The target was a SnoaL-like domain-containing protein from Paenibacillus.

Target sequence: MKEQQQADNEQNVPKQIMQHFTGLLLEGKLDEWAELFTTDAIFEFPYSPPGYPQRLEGKSAIFNHVNALFKFLKIHQFSEPTILIDSDQQRFVAEFTCEGVFLSTGKPYNQTYISVVSYNYDKITHYRDYWNPLIVMESEMGGVVDEQ

Starting nanobody, numbered sequentially along the chain: EVQLVESGGGLVQPGGSLRLSCAASGMPFNLITMYWVRQAPGKGLEWVSEINGDGSTTKYPQSVRGRFTISRDNAKNTLYLQMNSLRPEDTAVYYCAKPGFIFNRKGPLSPSDVRGQGTLVTVSS

A model of the two together, with the target as the first chain:
């Protein structure tokens, strides 16, 4: 019984974190979303293009970033995540996708994510956000070519 | 698509001041590092200033340190360059720019960087 309860809890926490992470973003509840993080949490973007943020330090920076980002993006839905758990380290990998739109151009924002997430209890301490940078780079194409 | 439009250039006497503006669109301006470069007549490009997305970090070369101030208003998607104590050697076309996709670059602009058409600043001697 204790072994099954502990195994169930280990699987439940990662799933609950990702359910809240994606759900609160879809609902636009960014203050509540930021509360998923510890005060000193680290958020990284390993595939971020030049000039874009590479790393955020602290809950306040994380909140400011997501608030700024969603003035530029609208996400309509997320897929159900596939989660691979490293229970010894209180860490997991989540694979998921989104469908959305860049608000300035109307171009699709259909992204694939791999998130490597470390947590303590039910709060995120480190979030490594891997996404396809080609989607962002493609959205910028055309500015130079419009110069005739 | 990304568009950058500079304004605020003109003729000014040595010791005078100008404020340049750059209107940005087609990108998440408030997340992106922005910078100014300039090109004096018959010269190559020179990097002038840089500011990160939230404005907390600014950088300047020694040639303009203490005289120029870069700033941004993320609510208006606008980048600024306040130029004080202008000198004849500051005469140039000024461009605002954002980093492009090229990972390794030489000089103050990569070929992939996006810039506007520029605004002329003339400091008469």
């Amino acid at each position: 019984m204790k072994e099954q309860q502990q195994a169930d809890n280990e699987q439940n926490v990662p799933k609950q974190i990702m359910q809240h992470f994606t759900g609160l973003l879809l609902e636009g509840k960014l203050d509540e979303w930021a509360e998923l993080f510890t005060t000193d949490a680290i958020f990284e973007f390993p595939y971020s293009p030049p000039g874009y943020p590479q790393r955020l330090e602290g809950k306040s920076a994380i909140f400011n970033h997501v608030n700024a980002l969603f003035k530029f993006l609208k996400i309509h839905q997320f897929s159900e995540p596939t989660i691979l758990i490293d229970s010894d380290q209180q860490r997991f990998v989540a694979e998921f996708t989104c469908e959305g739109v860049f608000l300035s151009t109307g171009k699709p924002y259909n992204q694939t994510y791999i998130s490597v997430v470390s947590y303590n209890y039910d709060k995120i301490t480190h979030y490594r956000d891997y996404w396809n940078p080609l989607i962002v780079m493609e959205s910028e194409m055309g500015g130079v070519v419009d110069e005739q | 698509e990304v568009q950058l439009v500079e304004s605020g250039g003109g003729l000014v006497q040595p010791g005078g001041s100008l404020r340049l503006s750059c209107a940005a669109s087609g990108m998440p301006f408030n997340l992106i590092t922005m910078y100014w470069v300039r090109q004096a007549p018959g010269k190559g490009l020179e990097w002038v200033s840089e500011i990160n997305g939230d404005g907390s970090t600014t950088k300047y070369p020694q040639s303009v340190r203490g005289r120029f101030t870069i700033s941004r208003d993320n609510a208006k998607n606008t980048l600024y360059l306040q130029m004080n104590s202008l000198r004849p050697e500051d005469t140039a076309v000024y461009y605002c720019a954002k980093p492009g996709f090229i990972f390794n670059r030489k000089g103050p602009l990569s070929p992939s960087d996006v810039r506007g058409q520029g605004t002329l600043v003339t400091v008469s001697s």

All structures and outcomes below were predicted by computation, and none was measured in an assay.

## Mutant 1: Pro28 to Leu

Pro28 in the binder's CDR1, which rested against the target's Tyr52 and Phe72, was changed to Leu. Predicted affinity increased greatly, and this mutant became the parent. Leu28 kept both contacts and also reached target Phe102, while the binder's Leu31, Ile32 and Phe103 gained contacts with the target's Pro49 to Tyr52 loop. The longer nonpolar side chain probably filled the space among the three aromatic rings better than proline had.

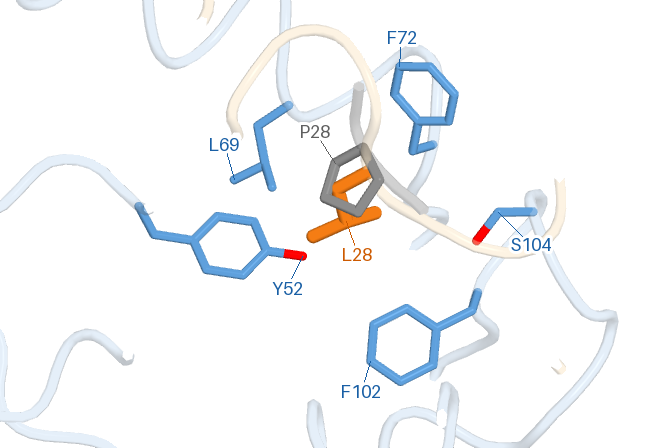
Pro28 to Leu, with the old side chain in gray, the new one in orange, and target residues including Tyr52, Phe72 and Phe102 in blue. Only one of the repeated predictions is pictured each time, with dashes for its possible hydrogen bonds; the text goes by what most predictions agree on, which may be fewer bonds.

## Mutant 2: Lys98 to Arg and Val114 to Met

Two CDR3 residues were changed: Lys98, which formed a salt bridge with target Glu140, and Val114, which had no consistent contact. The pair was computed to be favorable and was carried forward. Arg98 kept the salt bridge, Met114 grazed target Met141, and the backbone of binder Leu28 gained a hydrogen bond to target Tyr52. Arginine's broad charged group may have suited the glutamate better, but neither mutation was tested alone.

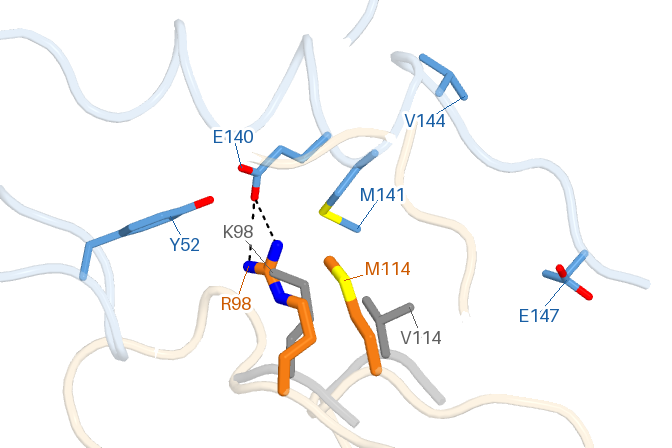
Lys98 to Arg and Val114 to Met, with target Tyr52, Glu140 and Met141.

## Mutant 3: Ile102 to Asp

Ile102 in CDR3, which only brushed target Pro50, became Asp. The modelled interaction got stronger, making this the new parent. Asp102 touched Pro50 just as lightly, so the contacts did not explain the gain. A charged group may simply have suited a position at the edge of the interface.

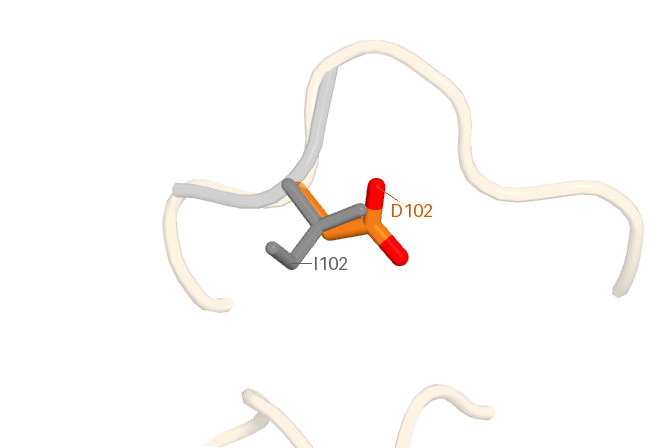
Ile102 to Asp, with no target residue near enough to be drawn.

## Mutant 4: Leu28 to Lys

Lys replaced the binder's Leu28, which lay among target Tyr52, Phe72 and Phe102. The mutant scored far below the parent and was dropped. No reliable binding arrangement was predicted. Placing a charged amine among those rings would probably have cost it its contact with water.

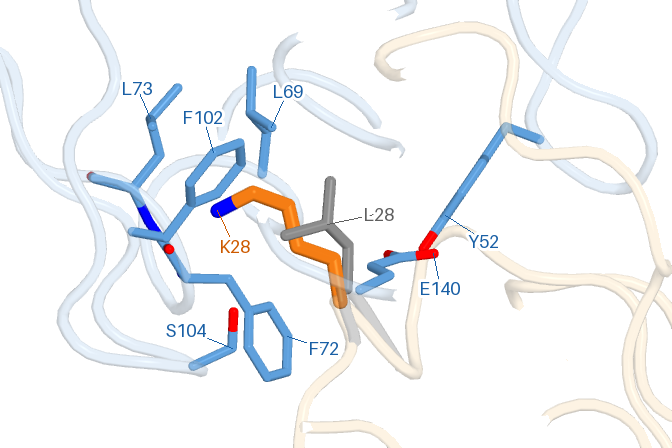
Leu28 to Lys, overlaid on the parent's pose beside target Tyr52, Phe72 and Phe102.

## Mutant 5: Ile32 to Gln and Pro99 to Ile

Ile32 in CDR1 lay against target Gly51 and Tyr52, and Pro99 in CDR3 against target Pro50 and Gly51. With both replaced, predicted affinity decreased sharply, and the parent was retained. Gln32 formed a hydrogen bond to Tyr52, but both positions lost Gly51, and the binder's Leu28 and Thr33 each lost a hydrogen bond to the same loop. One new polar contact apparently could not offset a looser fit, although either mutation could have been responsible.

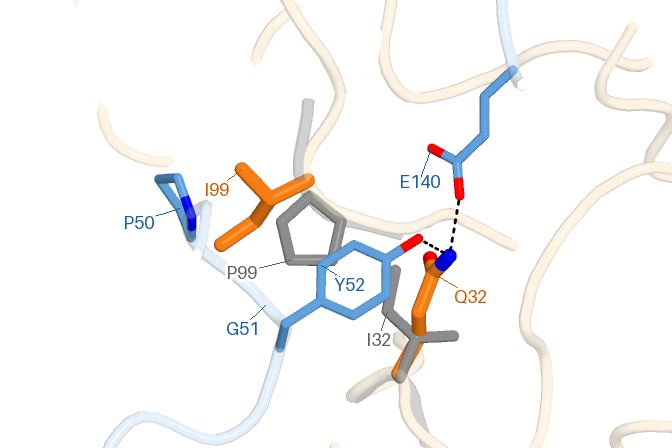
Ile32 to Gln and Pro99 to Ile, with target Pro50, Gly51 and Tyr52.

## Mutant 6: Gly26 to Ser and Gly100 to Leu

Side chains were added at Gly26 in CDR1, which skimmed target Ser104, Thr105 and Glu140, and at Gly100 in CDR3, which skimmed target Pro50. The result was a much poorer predicted binder and was set aside. It could not be placed on the target with confidence. One or both sites may have needed glycine's small size or backbone freedom.

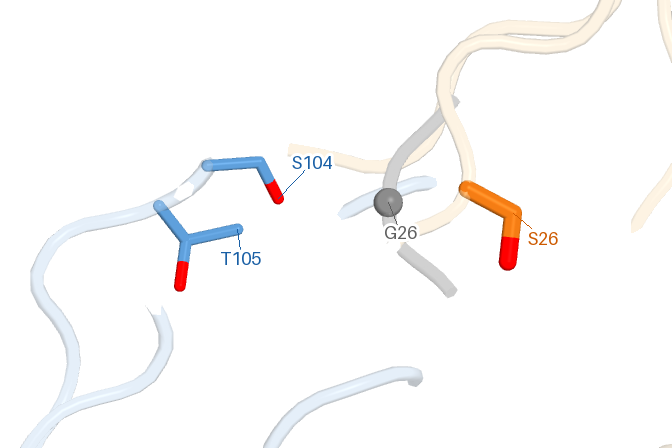
Gly26 to Ser, with target Ser104 and Thr105.

## Mutant 7: Ile32 to Pro

The binder's Ile32, in contact with target Gly51 and Tyr52, was changed to Pro. This was computed to be strongly unfavorable, so Ile stayed. Pro32 held Tyr52 but lost Gly51, and the nanobody shifted. Despite new contacts elsewhere, hydrogen bonds from binder Val2 to target Glu140 and from binder Leu28 to target Tyr52 disappeared. Proline's constrained backbone probably reshaped CDR1.

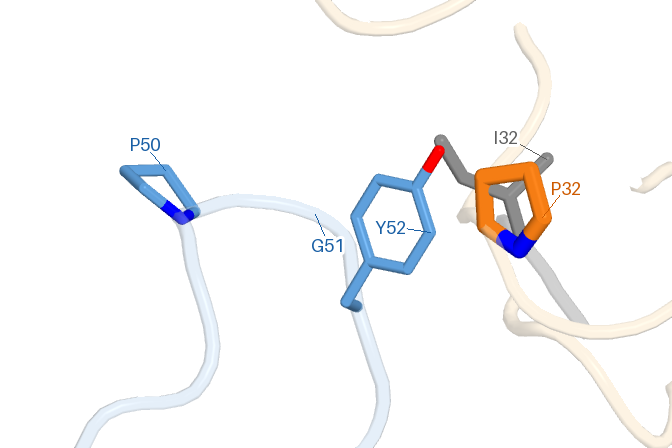
Ile32 to Pro, with target Pro50, Gly51 and Tyr52.

## Mutant 8: Arg105 to Tyr

Arg105 in CDR3, which leaned on target Pro50, became Tyr. Predicted affinity was essentially unchanged, and the parent was kept. Tyr105 made no lasting contact, and the binder's Glu1 and Phe29 lost touch with target Met141 and Phe72, respectively. These contacts seemed to contribute little.

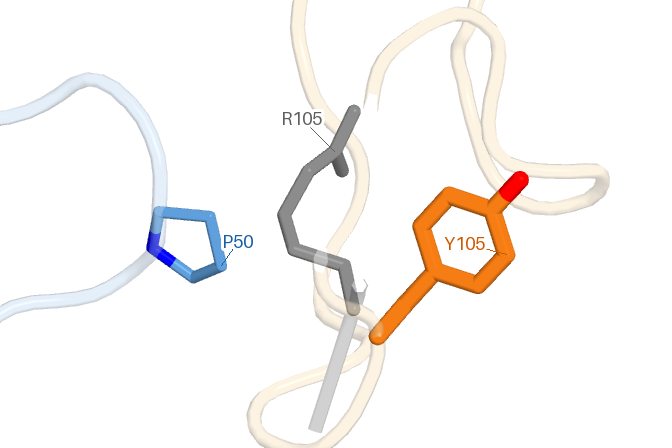
Arg105 to Tyr, with target Pro50.

## Mutant 9: Gly100 to Tyr

Tyr replaced Gly100 in CDR3, which had only marginal contact with target Pro50. The modelled interaction got much weaker, and the mutation was discarded. Tyr100 lay against target Met137 and hydrogen-bonded to its backbone, but the binder's Val2 and Leu28 lost their hydrogen bonds to the target. The added bulk probably disturbed the fit elsewhere, consistent with the result for Leu100 in mutant 6.

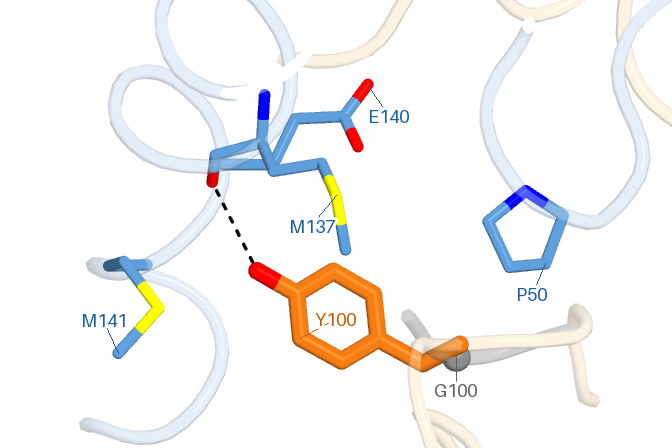
Gly100 to Tyr, with target Pro50, Met137, Glu140 and Met141.

## Mutant 10: Leu28 to Trp and Thr33 to Ser

Both mutations fell in CDR1, where Leu28 contacted target Tyr52, Phe72 and Phe102, and Thr33 hydrogen-bonded to the backbone of target Gly51. The mutant scored far below the parent and was not kept. No dependable model of the complex emerged. Tryptophan may have been too large for the aromatic cluster, though losing threonine's methyl group could also have mattered.

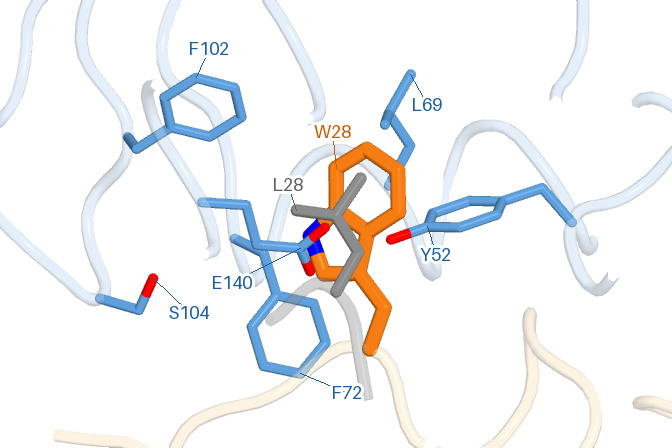
Leu28 to Trp, with target Tyr52, Phe72 and Phe102.

## Mutant 11: Met27 to Phe and Asn30 to Phe

In CDR1, Met27 lightly touched target Tyr52, Phe72, Ser104 and Glu140, while Asn30 rested on Phe72. Changing both to Phe greatly decreased predicted affinity, and the parent stood. Phe27 met target Glu140, and Phe30 spread over target Ala68, Leu69 and Phe72, but binder Leu28 lost both its packing and its hydrogen bond with target Tyr52. One or both rings may have drawn CDR1 away from that tyrosine.

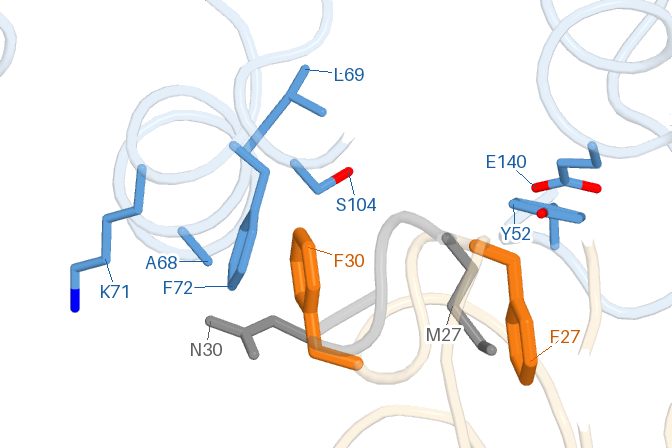
Met27 to Phe and Asn30 to Phe, with target Tyr52, Ala68, Leu69, Phe72 and Glu140.

## Mutant 12: Phe103 to Tyr

Phe103 in CDR3, which sat against target Pro49, Pro50 and Pro133, became Tyr. The mutant scored about level with the parent, so Phe remained. Tyr103 kept those contacts, reached target Ser48 and hydrogen-bonded to the backbone of target Tyr47. The new bond may only have repaid the cost of removing the hydroxyl from water.

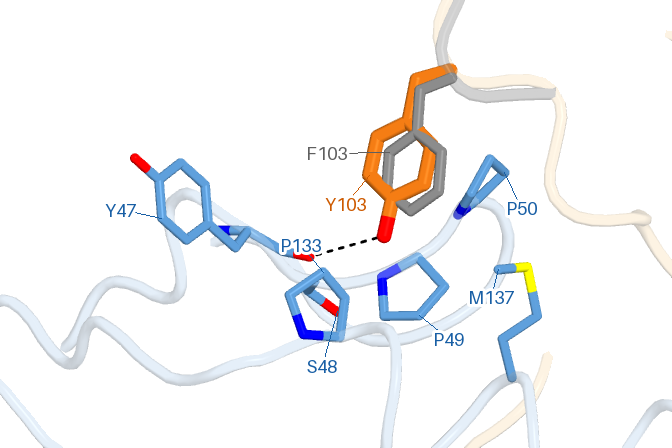
Phe103 to Tyr, with target Tyr47, Ser48, Pro49, Pro50 and Pro133.

## Mutant 13: Met27 to Tyr and Ile32 to Glu

This CDR1 pair altered Met27, which grazed target Tyr52, Phe72, Ser104 and Glu140, and Ile32, which covered target Gly51 and Tyr52. The combination was computed to be highly unfavorable and went no further. Its position on the target was uncertain. A carboxylate probably suited the nonpolar contact at position 32 poorly, but its effect could not be separated from that of Tyr27.

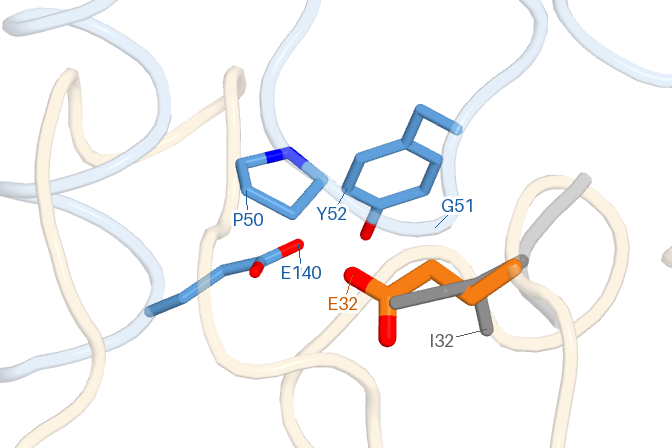
Ile32 to Glu, overlaid on the parent's pose beside target Pro50, Gly51, Tyr52 and Glu140.

## Mutant 14: Asn30 to His

His replaced the binder's Asn30, which touched Phe72 on a target helix. The modelled interaction got weaker, and Asn was retained. His30 added target Ala68, but binder Leu28 came away from target Tyr52, and binder Phe29 from Phe72. As in mutant 11, a ring at position 30 seemed to gain contact with the helix at the expense of a more useful one with Tyr52.

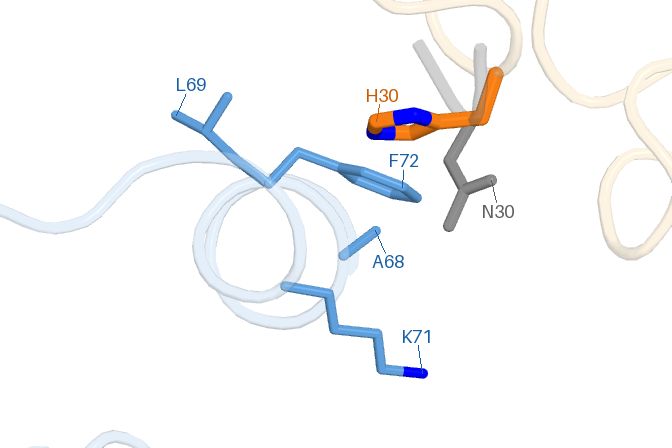
Asn30 to His, with target Ala68, Leu69, Lys71 and Phe72.

## Mutant 15: Arg98 to Tyr

Arg98 in CDR3, the salt-bridge partner of target Glu140, was changed to Tyr. Predicted affinity decreased steeply, so Arg stayed. The prediction gave no trustworthy placement. Lys and Arg had both paired with the glutamate, which suggested that losing the positive charge was costly, although the ring's shape may have contributed.

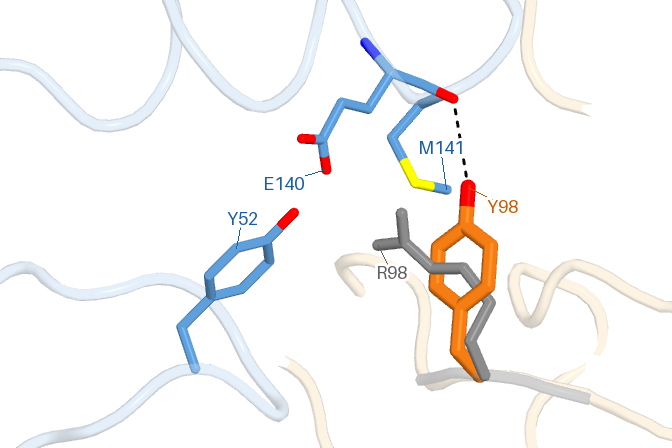
Arg98 to Tyr, with target Tyr52, Glu140 and Met141.

## Mutant 16: Pro99 to Thr

Pro99 in CDR3, nestled against target Pro50 and Gly51, became Thr. This was a far poorer predicted binder than the parent and was dropped. Thr99 hydrogen-bonded to the backbone of Pro50 but lost Gly51, and the binder's Leu28, Phe29 and Phe101 each lost an interaction. Ile99 in mutant 5 had also lost Gly51, so proline's compact, rigid ring probably fitted this loop particularly well.

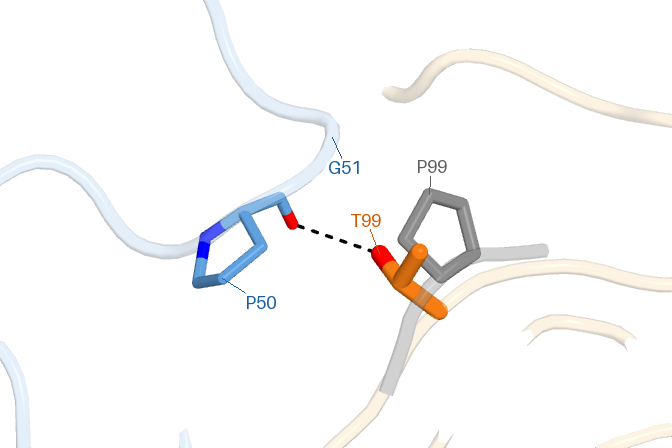
Pro99 to Thr, with target Pro50 and Gly51.

## Mutant 17: Met27 to Arg

Arg replaced Met27 in CDR1, which made glancing contacts with target Tyr52, Phe72, Ser104 and Glu140. The mutant scored far below the parent and was rejected. No convincing complex was predicted, and methionine's light contacts did not explain so large a loss. It may have helped to shape CDR1, which would also fit the results for the double mutants carrying Phe27 or Tyr27.

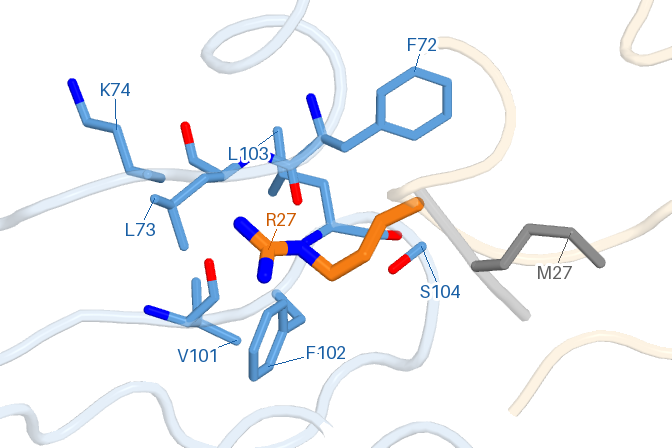
Met27 to Arg, overlaid on the parent's pose beside target Phe72, Lys74, Phe102 and Ser104.

## The resulting design

Mutant 3 was the best predicted binder and scored far above the starting nanobody. It carried Pro28 to Leu, Lys98 to Arg, Ile102 to Asp and Val114 to Met.

Final sequence: EVQLVESGGGLVQPGGSLRLSCAASGMLFNLITMYWVRQAPGKGLEWVSEINGDGSTTKYPQSVRGRFTISRDNAKNTLYLQMNSLRPEDTAVYYCARPGFDFNRKGPLSPSDMRGQGTLVTVSS

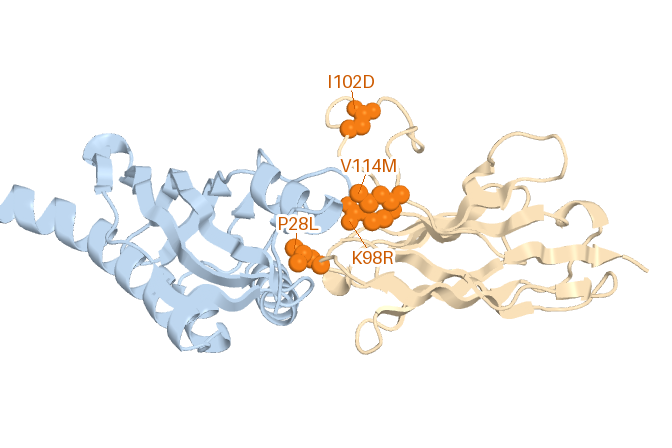
The whole final complex, with the target in pale blue, the binder in pale orange and the side chains that differ from the start as orange spheres.

The predictions favored a binder that fitted closely around the target's Pro49 to Tyr52 loop. In CDR1, this meant a medium-sized nonpolar Leu28 among target Tyr52, Phe72 and Phe102, a nonpolar Ile32 against the loop, and Thr33 hydrogen-bonded to target Gly51. In CDR3, it meant a positive residue at position 98 opposite target Glu140, followed by Pro99 and a small Gly100. The binder's aromatic Phe101 covered the target helix around Met137, and either Phe or Tyr at position 103 served against the target's prolines. Asp was preferred to Ile at binder position 102, while position 105 tolerated Tyr.

The predictions disfavored Lys or Pro at binder position 28, Pro at 32, Tyr at 98, rings at 30, bulk at 100, and the tested replacements of Met27 and Pro99. Added contacts repeatedly failed to raise predicted affinity when the hydrogen bond between binder Leu28 and target Tyr52 was lost.